# Substitutions in a minibinder against EspG

The target was the ESX secretion-associated protein EspG from Actinomycetes.

Target sequence: MTSPELRFRLPGRWYSVDLAGGDATAASVRRIAKDAVGVADDRAPERARVRRQLEEAVAAGAQGDVRAIMFATEIAAGTPLPVTLLVFEPADLRMSPAIGTAPQTVLKVMAEGLKQLDPAAHASMVEVRGPAGPALRTHRVEPVQDGSEADGTLRLVADYWIPVPGTKQMLMVRLSTPLGELENMMCALFDEFVAASYFRAEHPPSLRDELFAARS

Starting binder sequence: ARELFREALQIYAEERRAASADETPEERRERRARYRRRLREVGERWAAAGDGDGSPEEIMRELRELDRR

In silico complex, binder last:
């Protein structure tokens, strides 16, 4: 029996990075940059920028237990909305056996822990609800380094903590955008992405899945 | 609220096109400062609009309509 899988219903064209590692991941990053930007010679600076953004996301994912990296440059043809989405499955956040597995209980324990460590973040947390159950968001706005600090723009990073139903495991979904000056508007949009997400908690393993698991 | 979201995306698109232009460091700094100010002003108008939080559902509906075009 496999754990439930978090699924997203996202508008626009999204690319998933191949996380098989090594050469496969690097090739995936190059392919995404070409697919998203095109191959024209005068677009080479933009392809390089997209590649660097994806490489940074891969590096950030490698520091945690990343499960998915997805990327969009526009939400509809001709309508730019750059968003990076990472899904982490942090092994270190399993809860003790004493607290049960109800999602609200898991989030309450996490929120109480954060209250101790960062009361301001706790006070500003926002709950998001949808088919996946409850989630808690924290966010930050940080400068993007591209030269002098006076010339930087802002990036928004929003982290969503989402209990996996029937388990003591959490997922952490990180959404980011270079539209950091629009903190509240972008948080509202990202809340909708998470509110539309869902778990496939009732998906049984296929025969193929079972045979594959027996081999590993 | 939808028109403010579209305005924000237009400001971003203009910055991306300008970012590929050959320009001096001073010109780039001034362009980025103007971009940041324009976005902040859109965000303030969005927050101040009363109905300006715009339901998240309305924003998603707009994005899905644009996606279908």
């Amino acid at each position: 029996m496999t754990s439930p899988e978090l699924r997203f219903r996202l508008p626009g064209r999204w690319y998933s990075v191949d996380l098989a590692g090594g050469d496969a991941t690097a090739a995936s990053v190059r392919r995404i940059a070409k697919d998203a930007v095109g191959v024209a010679d005068d677009r080479a600076p933009e392809r390089a920028r997209v590649r660097r953004q994806l490489e940074e996301a891969v590096a950030a994912g490698a520091q945690g237990d990343v499960r998915a990296i997805m990327f969009a440059t526009e939400i509809a043809a001709g309508t730019p909305l750059p968003v990076t989405l990472l899904v982490f499955e942090p092994a270190d956040l399993r809860m003790s056996p004493a607290i049960g597995t109800a999602p609200q209980t898991v989030l309450k324990v996490m929120a109480e822990g954060l209250k101790q460590l960062d009361p301001a973040a706790h006070a500003s947390m926002v709950e998001v609800r949808g088919p996946a159950g409850p989630a808690l968001r924290t966010h930050r706005v940080e400068p993007v380094q591209d030269g002098s600090e006076a010339d930087g723009t802002l990036r928004l990073v929003a982290d969503y903590w989402i209990p996996v139903p029937g388990t003591k495991q959490m997922l952490m979904v990180r959404l980011s955008t270079p539209l950091g000056e629009l903190e509240n508007m972008m948080c509202a949009l990202f809340d909708e992405f998470v509110a539309a997400s869902y778990f496939r908690a009732e998906h049984p393993p296929s025969l193929r899945d079972e045979l594959f698991a027996a081999r590993s | 609220a939808r028109e403010l979201f579209r305005e924000a995306l237009q400001i971003y698109a203009e910055e991306r096109r300008a970012a590929s232009a050959d320009e001096t460091p001073e010109e780039r700094r001034e362009r980025r400062a103007r971009y940041r100010r324009r976005l902040r002003e859109v965000g303030e108008r969005w927050a101040a609009a009363g109905d300006g939080d715009g339901s998240p559902e309305e924003i998603m509906r707009e994005l899905r309509e644009l996606d279908r075009r």

Nothing was measured in the laboratory: all structures and effects on binding were predicted by a model.

## Gly43Leu

Gly43, in the binder's second helix, lay just within reach of the target's Leu182. With leucine in its place, predicted binding was far weaker, and the model could not place the variant on the target with confidence. There may have been too little room for a large side chain, although no reliable structure showed this. The starting design remained the parent.

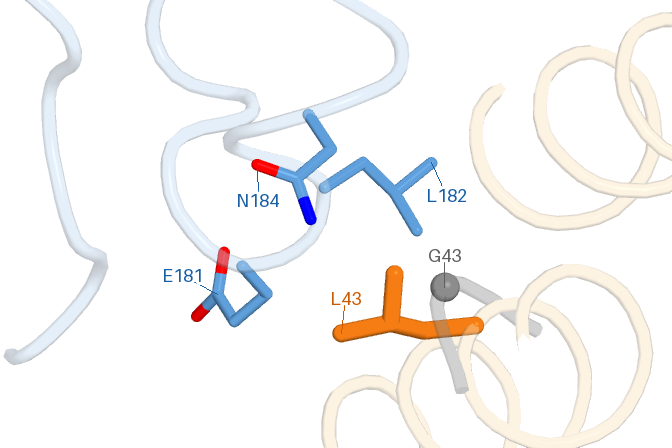
Gly43Leu, with the old residue in gray, the new one in orange, and the target's Glu181, Leu182 and Asn184 in blue. Only one of the repeated predictions is pictured each time, with dashes for its possible hydrogen bonds; the text counts only contacts that most of the models share.

## Arg29Lys

Lysine replaced Arg29, a second-helix residue with no consistent partner on the target. The predicted effect was neutral. Lys29 found no partner either, though the binder's Asp67 picked up a contact with the target's Pro11. Exchanging positive side chains away from the main interface probably altered little.

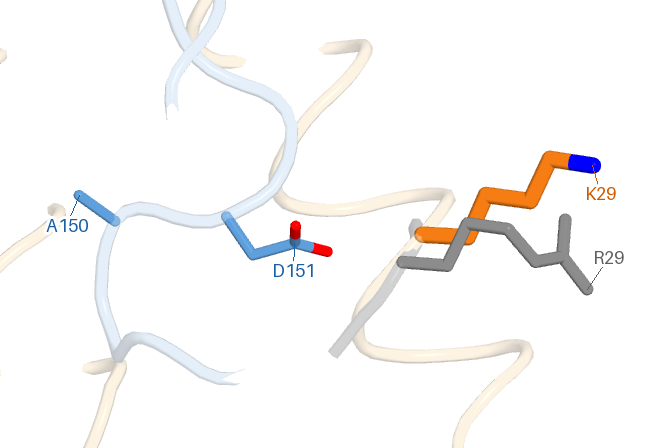
Arg29Lys, shown with the target's Ala150 and Asp151.

## Trp46Phe

Trp46, also in the second helix, rested against the target's Asn184, Met185 and Ala188. The phenylalanine variant was predicted to bind worse and yielded no trustworthy arrangement of the complex. Being aromatic was apparently not enough, perhaps because covering this stretch of target helix took tryptophan's broader double ring.

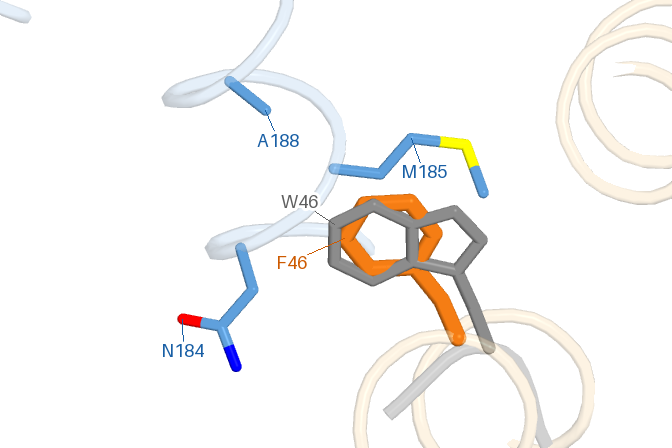
Trp46Phe beside the target's Asn184, Met185 and Ala188.

## Leu66Gln

In the binder's third helix, Leu66 grazed the target's Ala76 and Thr79. Changing it to glutamine left predicted binding about the same. Gln66 brushed the target's Ala76 and Ala77, while the binder's Leu63 and Asp67 gained loop contacts and its Phe5 lost the target's Met185. So lightly engaged a position seemed not to need a hydrophobic residue.

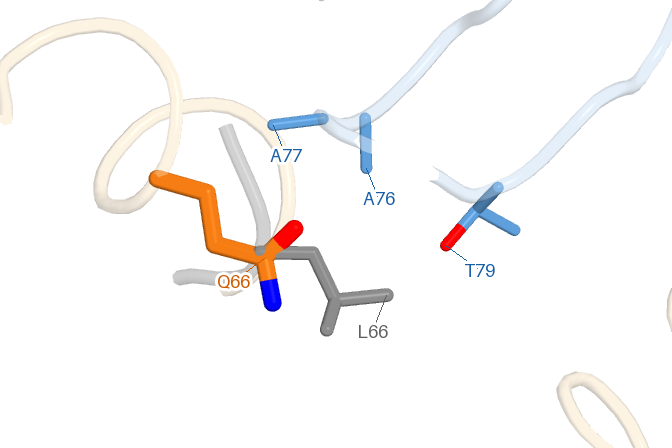
Leu66Gln with the target's Ala76, Ala77 and Thr79.

## Arg29His

The binder's Arg29, which held on to nothing in the target, became histidine. By the model, this variant was about as likely to bind as the parent. His29 made only glancing contact with the target's Asp151, and the binder's Asp67 reached the target's Ala76. Histidine is mostly uncharged at neutral pH, so the positive charge here looked dispensable.

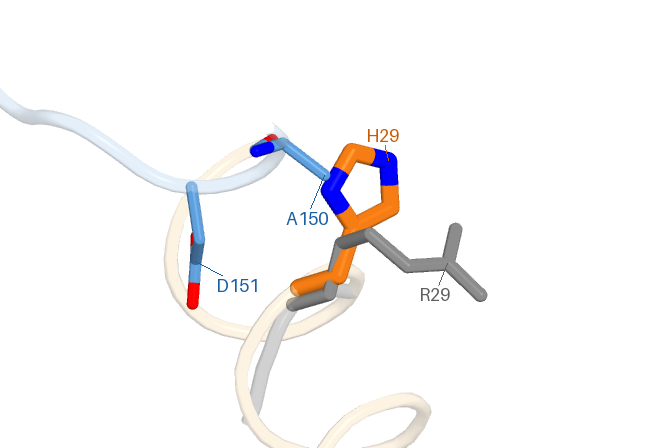
Arg29His, shown with the target's Ala150 and Asp151.

## Arg16Leu

Arg16, in the binder's first helix, formed a salt bridge with the target's Glu46 but also sat near the like charge of its Arg49. Leucine made no appreciable difference to predicted binding. It skimmed the target's Arg49 and Pro80, and the binder's Tyr35 lost contact with the target's Thr153. Removing an attraction and a repulsion together may have balanced out.

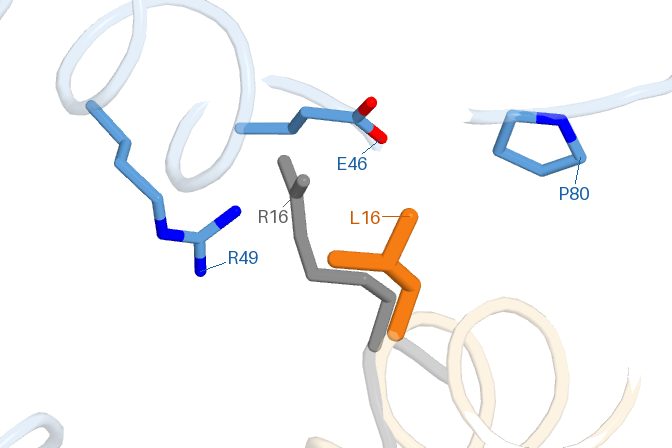
Arg16Leu with the target's Glu46, Arg49 and Pro80.

## Arg16Ile

The same arginine, paired with the target's Glu46 and close to its Arg49, was next changed to isoleucine. The modelled interaction stayed about as strong. Ile16 settled against the target's Pro80, suggesting that a small nonpolar contact could stand in for arginine's mixed electrostatics without improving on them.

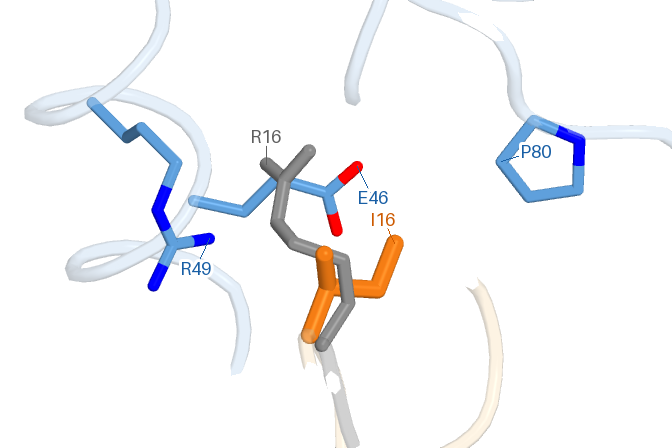
Arg16Ile with the target's Glu46, Arg49 and Pro80.

## Arg36Ala

From the second helix, Arg36 lay along the target's Glu181, formed a salt bridge with it, and hydrogen-bonded to the target's backbone at Gly152. Trimming it to alanine had a neutral predicted effect. Ala36 still touched Glu181, while the binder's Arg29 and Arg32 met the target's Ala150 and Asp151, respectively. These contacts may have compensated, and exposed polar bonds often contribute little because water competes for them.

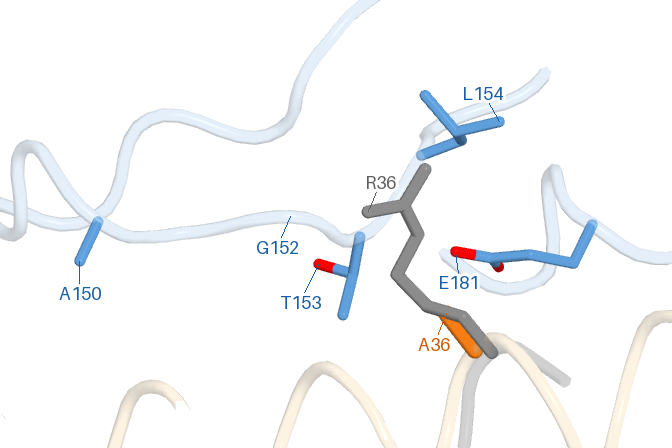
Arg36Ala with target residues including Gly152, Thr153 and Glu181.

## Tyr12Phe

Tyr12, in the first helix, nestled among the target's Pro82, Pro178 and Leu179. The phenylalanine variant, lacking only the hydroxyl, was predicted to bind about as well as the parent. Phe12 kept the same neighbors, so the ring was probably what mattered on this nonpolar patch.

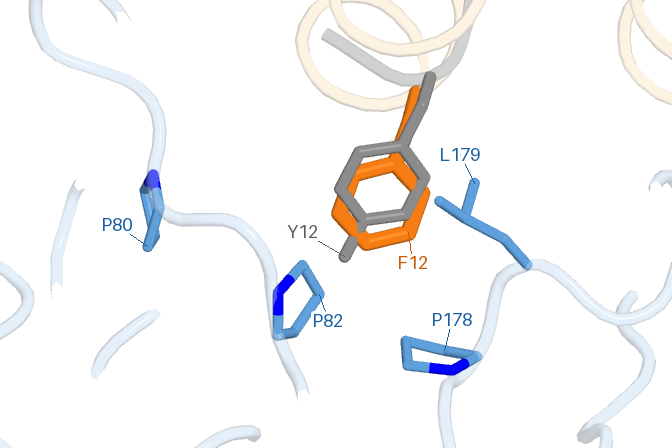
Tyr12Phe among the target's Pro80, Pro82, Pro178 and Leu179.

## Arg36Asn

Asparagine took the place of the binder's Arg36, the partner of the target's Gly152 and Glu181. The predicted effect was negative, and the binder's placement became uncertain. Since alanine had been tolerated, losing arginine's bonds was unlikely to be the whole cause. Asparagine is a poorer helix former, and its amide may also have suited this site badly.

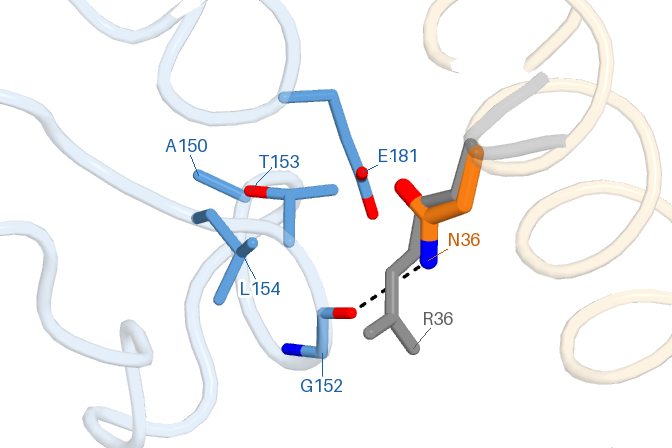
Arg36Asn with target residues including Gly152, Thr153 and Glu181.

## Pro56Gly

Pro56, early in the binder's third helix, pressed on the target's Glu192. With glycine there, the modelled interaction got far stronger, and this variant replaced the starting design as the parent.

Gly56 scarcely met the target's Ala188 and Glu192. Elsewhere, the binder's Ala8 gained the target's Met185, and its Leu66 and Asp67 gained the target's Ala76. The binder also lost Arg36's salt bridge, Phe5's contact with the target's Leu189, and Trp46's with the target's Ala188. Removing the rigid ring may have let the helices seat more comfortably, though the contacts alone did not explain so large an effect.

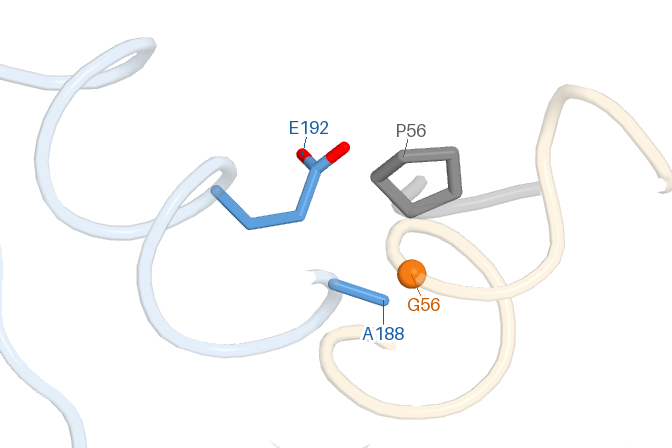
Pro56Gly beside the target's Ala188 and Glu192.

## Glu57Ala

The neighboring binder residue, Glu57, lay against the target's Glu192, bringing negative charges together. Substituting alanine left predicted binding essentially unchanged. Ala57 hardly reached Glu192, while the binder's Arg32, Arg64 and Asp67 gained contacts with the target's Thr153, Arg9 backbone and Pro11, respectively. The repulsion was perhaps mild, or its relief was offset by lost packing.

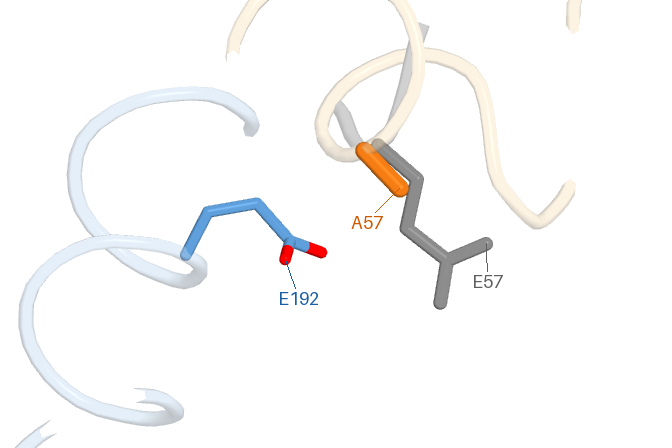
Glu57Ala beside the target's Glu192.

## Gly56Val

The parent's Gly56, only lightly in touch with the target's Ala188 and Glu192, became valine. This variant was less likely to bind, by the model. Val56 leaned on the target's Ala188, Leu189 and Glu192, and some contacts formed elsewhere, but the binder's Tyr12, Arg36 and Leu66 lost their links to the target's Pro178, Gly152 and Ala76, respectively. As with proline, bulk here probably shifted the rest of the binder. Glycine was kept.

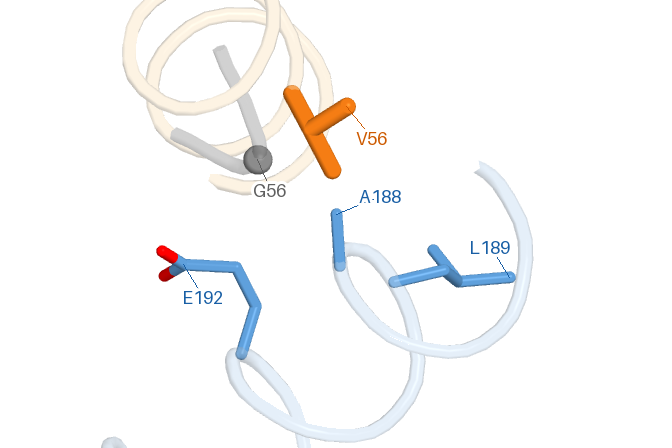
Gly56Val with the target's Ala188, Leu189 and Glu192.

## Phe5Leu

In the parent, Phe5 of the first helix contacted the target's Leu81, Met185 and Met186. The leucine variant was predicted to bind better and became the parent, carrying Pro56Gly with it.

Leu5 only brushed Met185. The binder's Gln10 gained a hydrogen bond to the target's Thr79, its Arg16 met the target's Arg49, and its Trp46 regained the target's Ala188, although binder residues Ala8, Leu9 and Leu66 gave up contacts. A smaller side chain plausibly allowed a better overall fit.

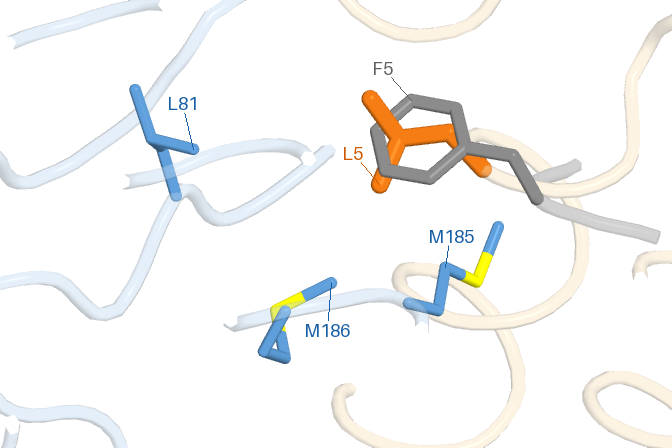
Phe5Leu with the target's Leu81, Met185 and Met186.

## Arg64Tyr

Tyrosine replaced Arg64, a third-helix residue resting on the target's Pro11. Predicted binding held steady, and the parent was retained. Tyr64 kept that contact and hydrogen-bonded to the target's backbone at Arg9, while the binder's Leu63 lost the target's Leu81. The gain and loss may have cancelled.

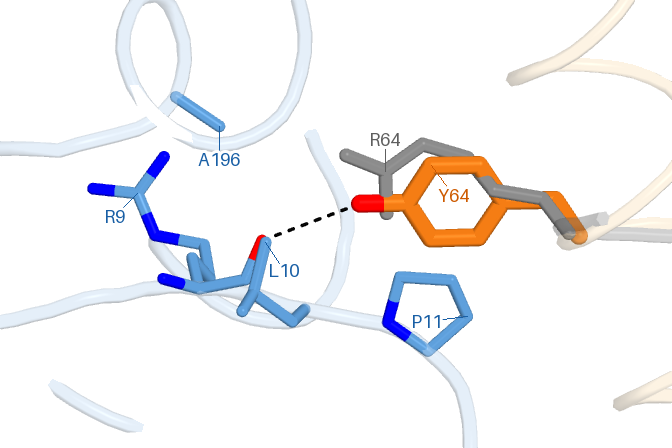
Arg64Tyr with the target's Arg9, Leu10, Pro11 and Ala196.

## Arg36Gln

In this parent, Arg36 simply lay against the target's Glu181. Replacing it with glutamine made predicted binding weaker. Gln36 kept that contact and hydrogen-bonded to both Glu181 and the target's Gly152 backbone. Other contacts appeared too, but the binder's Gln10, Leu63 and Leu66 lost the target's Thr79, Leu81 and Ile75, respectively. Both amides had now fared poorly here, perhaps because satisfying a polar group shorter than arginine compromised the fit elsewhere.

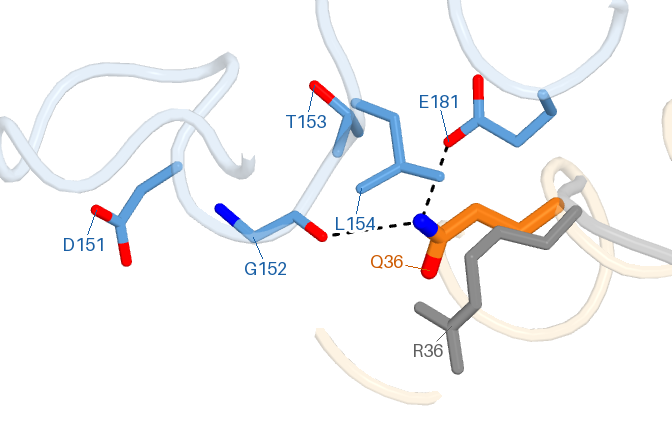
Arg36Gln with target residues including Gly152, Thr153 and Glu181.

## The final design and what the predictions favored

The best design was Phe5Leu/Pro56Gly, predicted to bind far better than the starting design, with a confidently modelled interface.

Final sequence: ARELLREALQIYAEERRAASADETPEERRERRARYRRRLREVGERWAAAGDGDGSGEEIMRELRELDRR

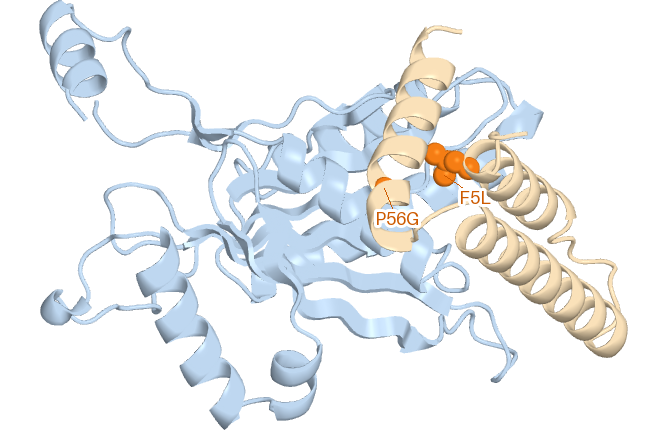
The final complex, with the target in pale blue, the binder in pale orange, and Phe5Leu/Pro56Gly as orange spheres.

The predictions favored a largely nonpolar binding face. The binder's Trp46 covered the target's Asn184, Met185 and Ala188, where the larger ring was preferred. Its Tyr12 met the target's proline-rich loop patch, where phenylalanine also served. The binder's Leu39 and Val42 lay on the target's Leu182, and its Ile59, Met60 and Leu63 together covered the target's Pro11, Ile75, Met185, Leu189 and Phe193. These aliphatic positions were never varied, so the case for hydrophobic residues there rested on structure alone.

The predicted gains came from smaller side chains: glycine at binder position 56 and leucine at 5. Positions 16, 29, 57, 64 and 66 tolerated the substitutions tried, and 36 accepted arginine or alanine. The predictions argued against leucine at 43, phenylalanine at 46, proline or valine at 56, and amides at 36. Overall, they favored leaving the nonpolar face room to settle over adding contacts at any single residue.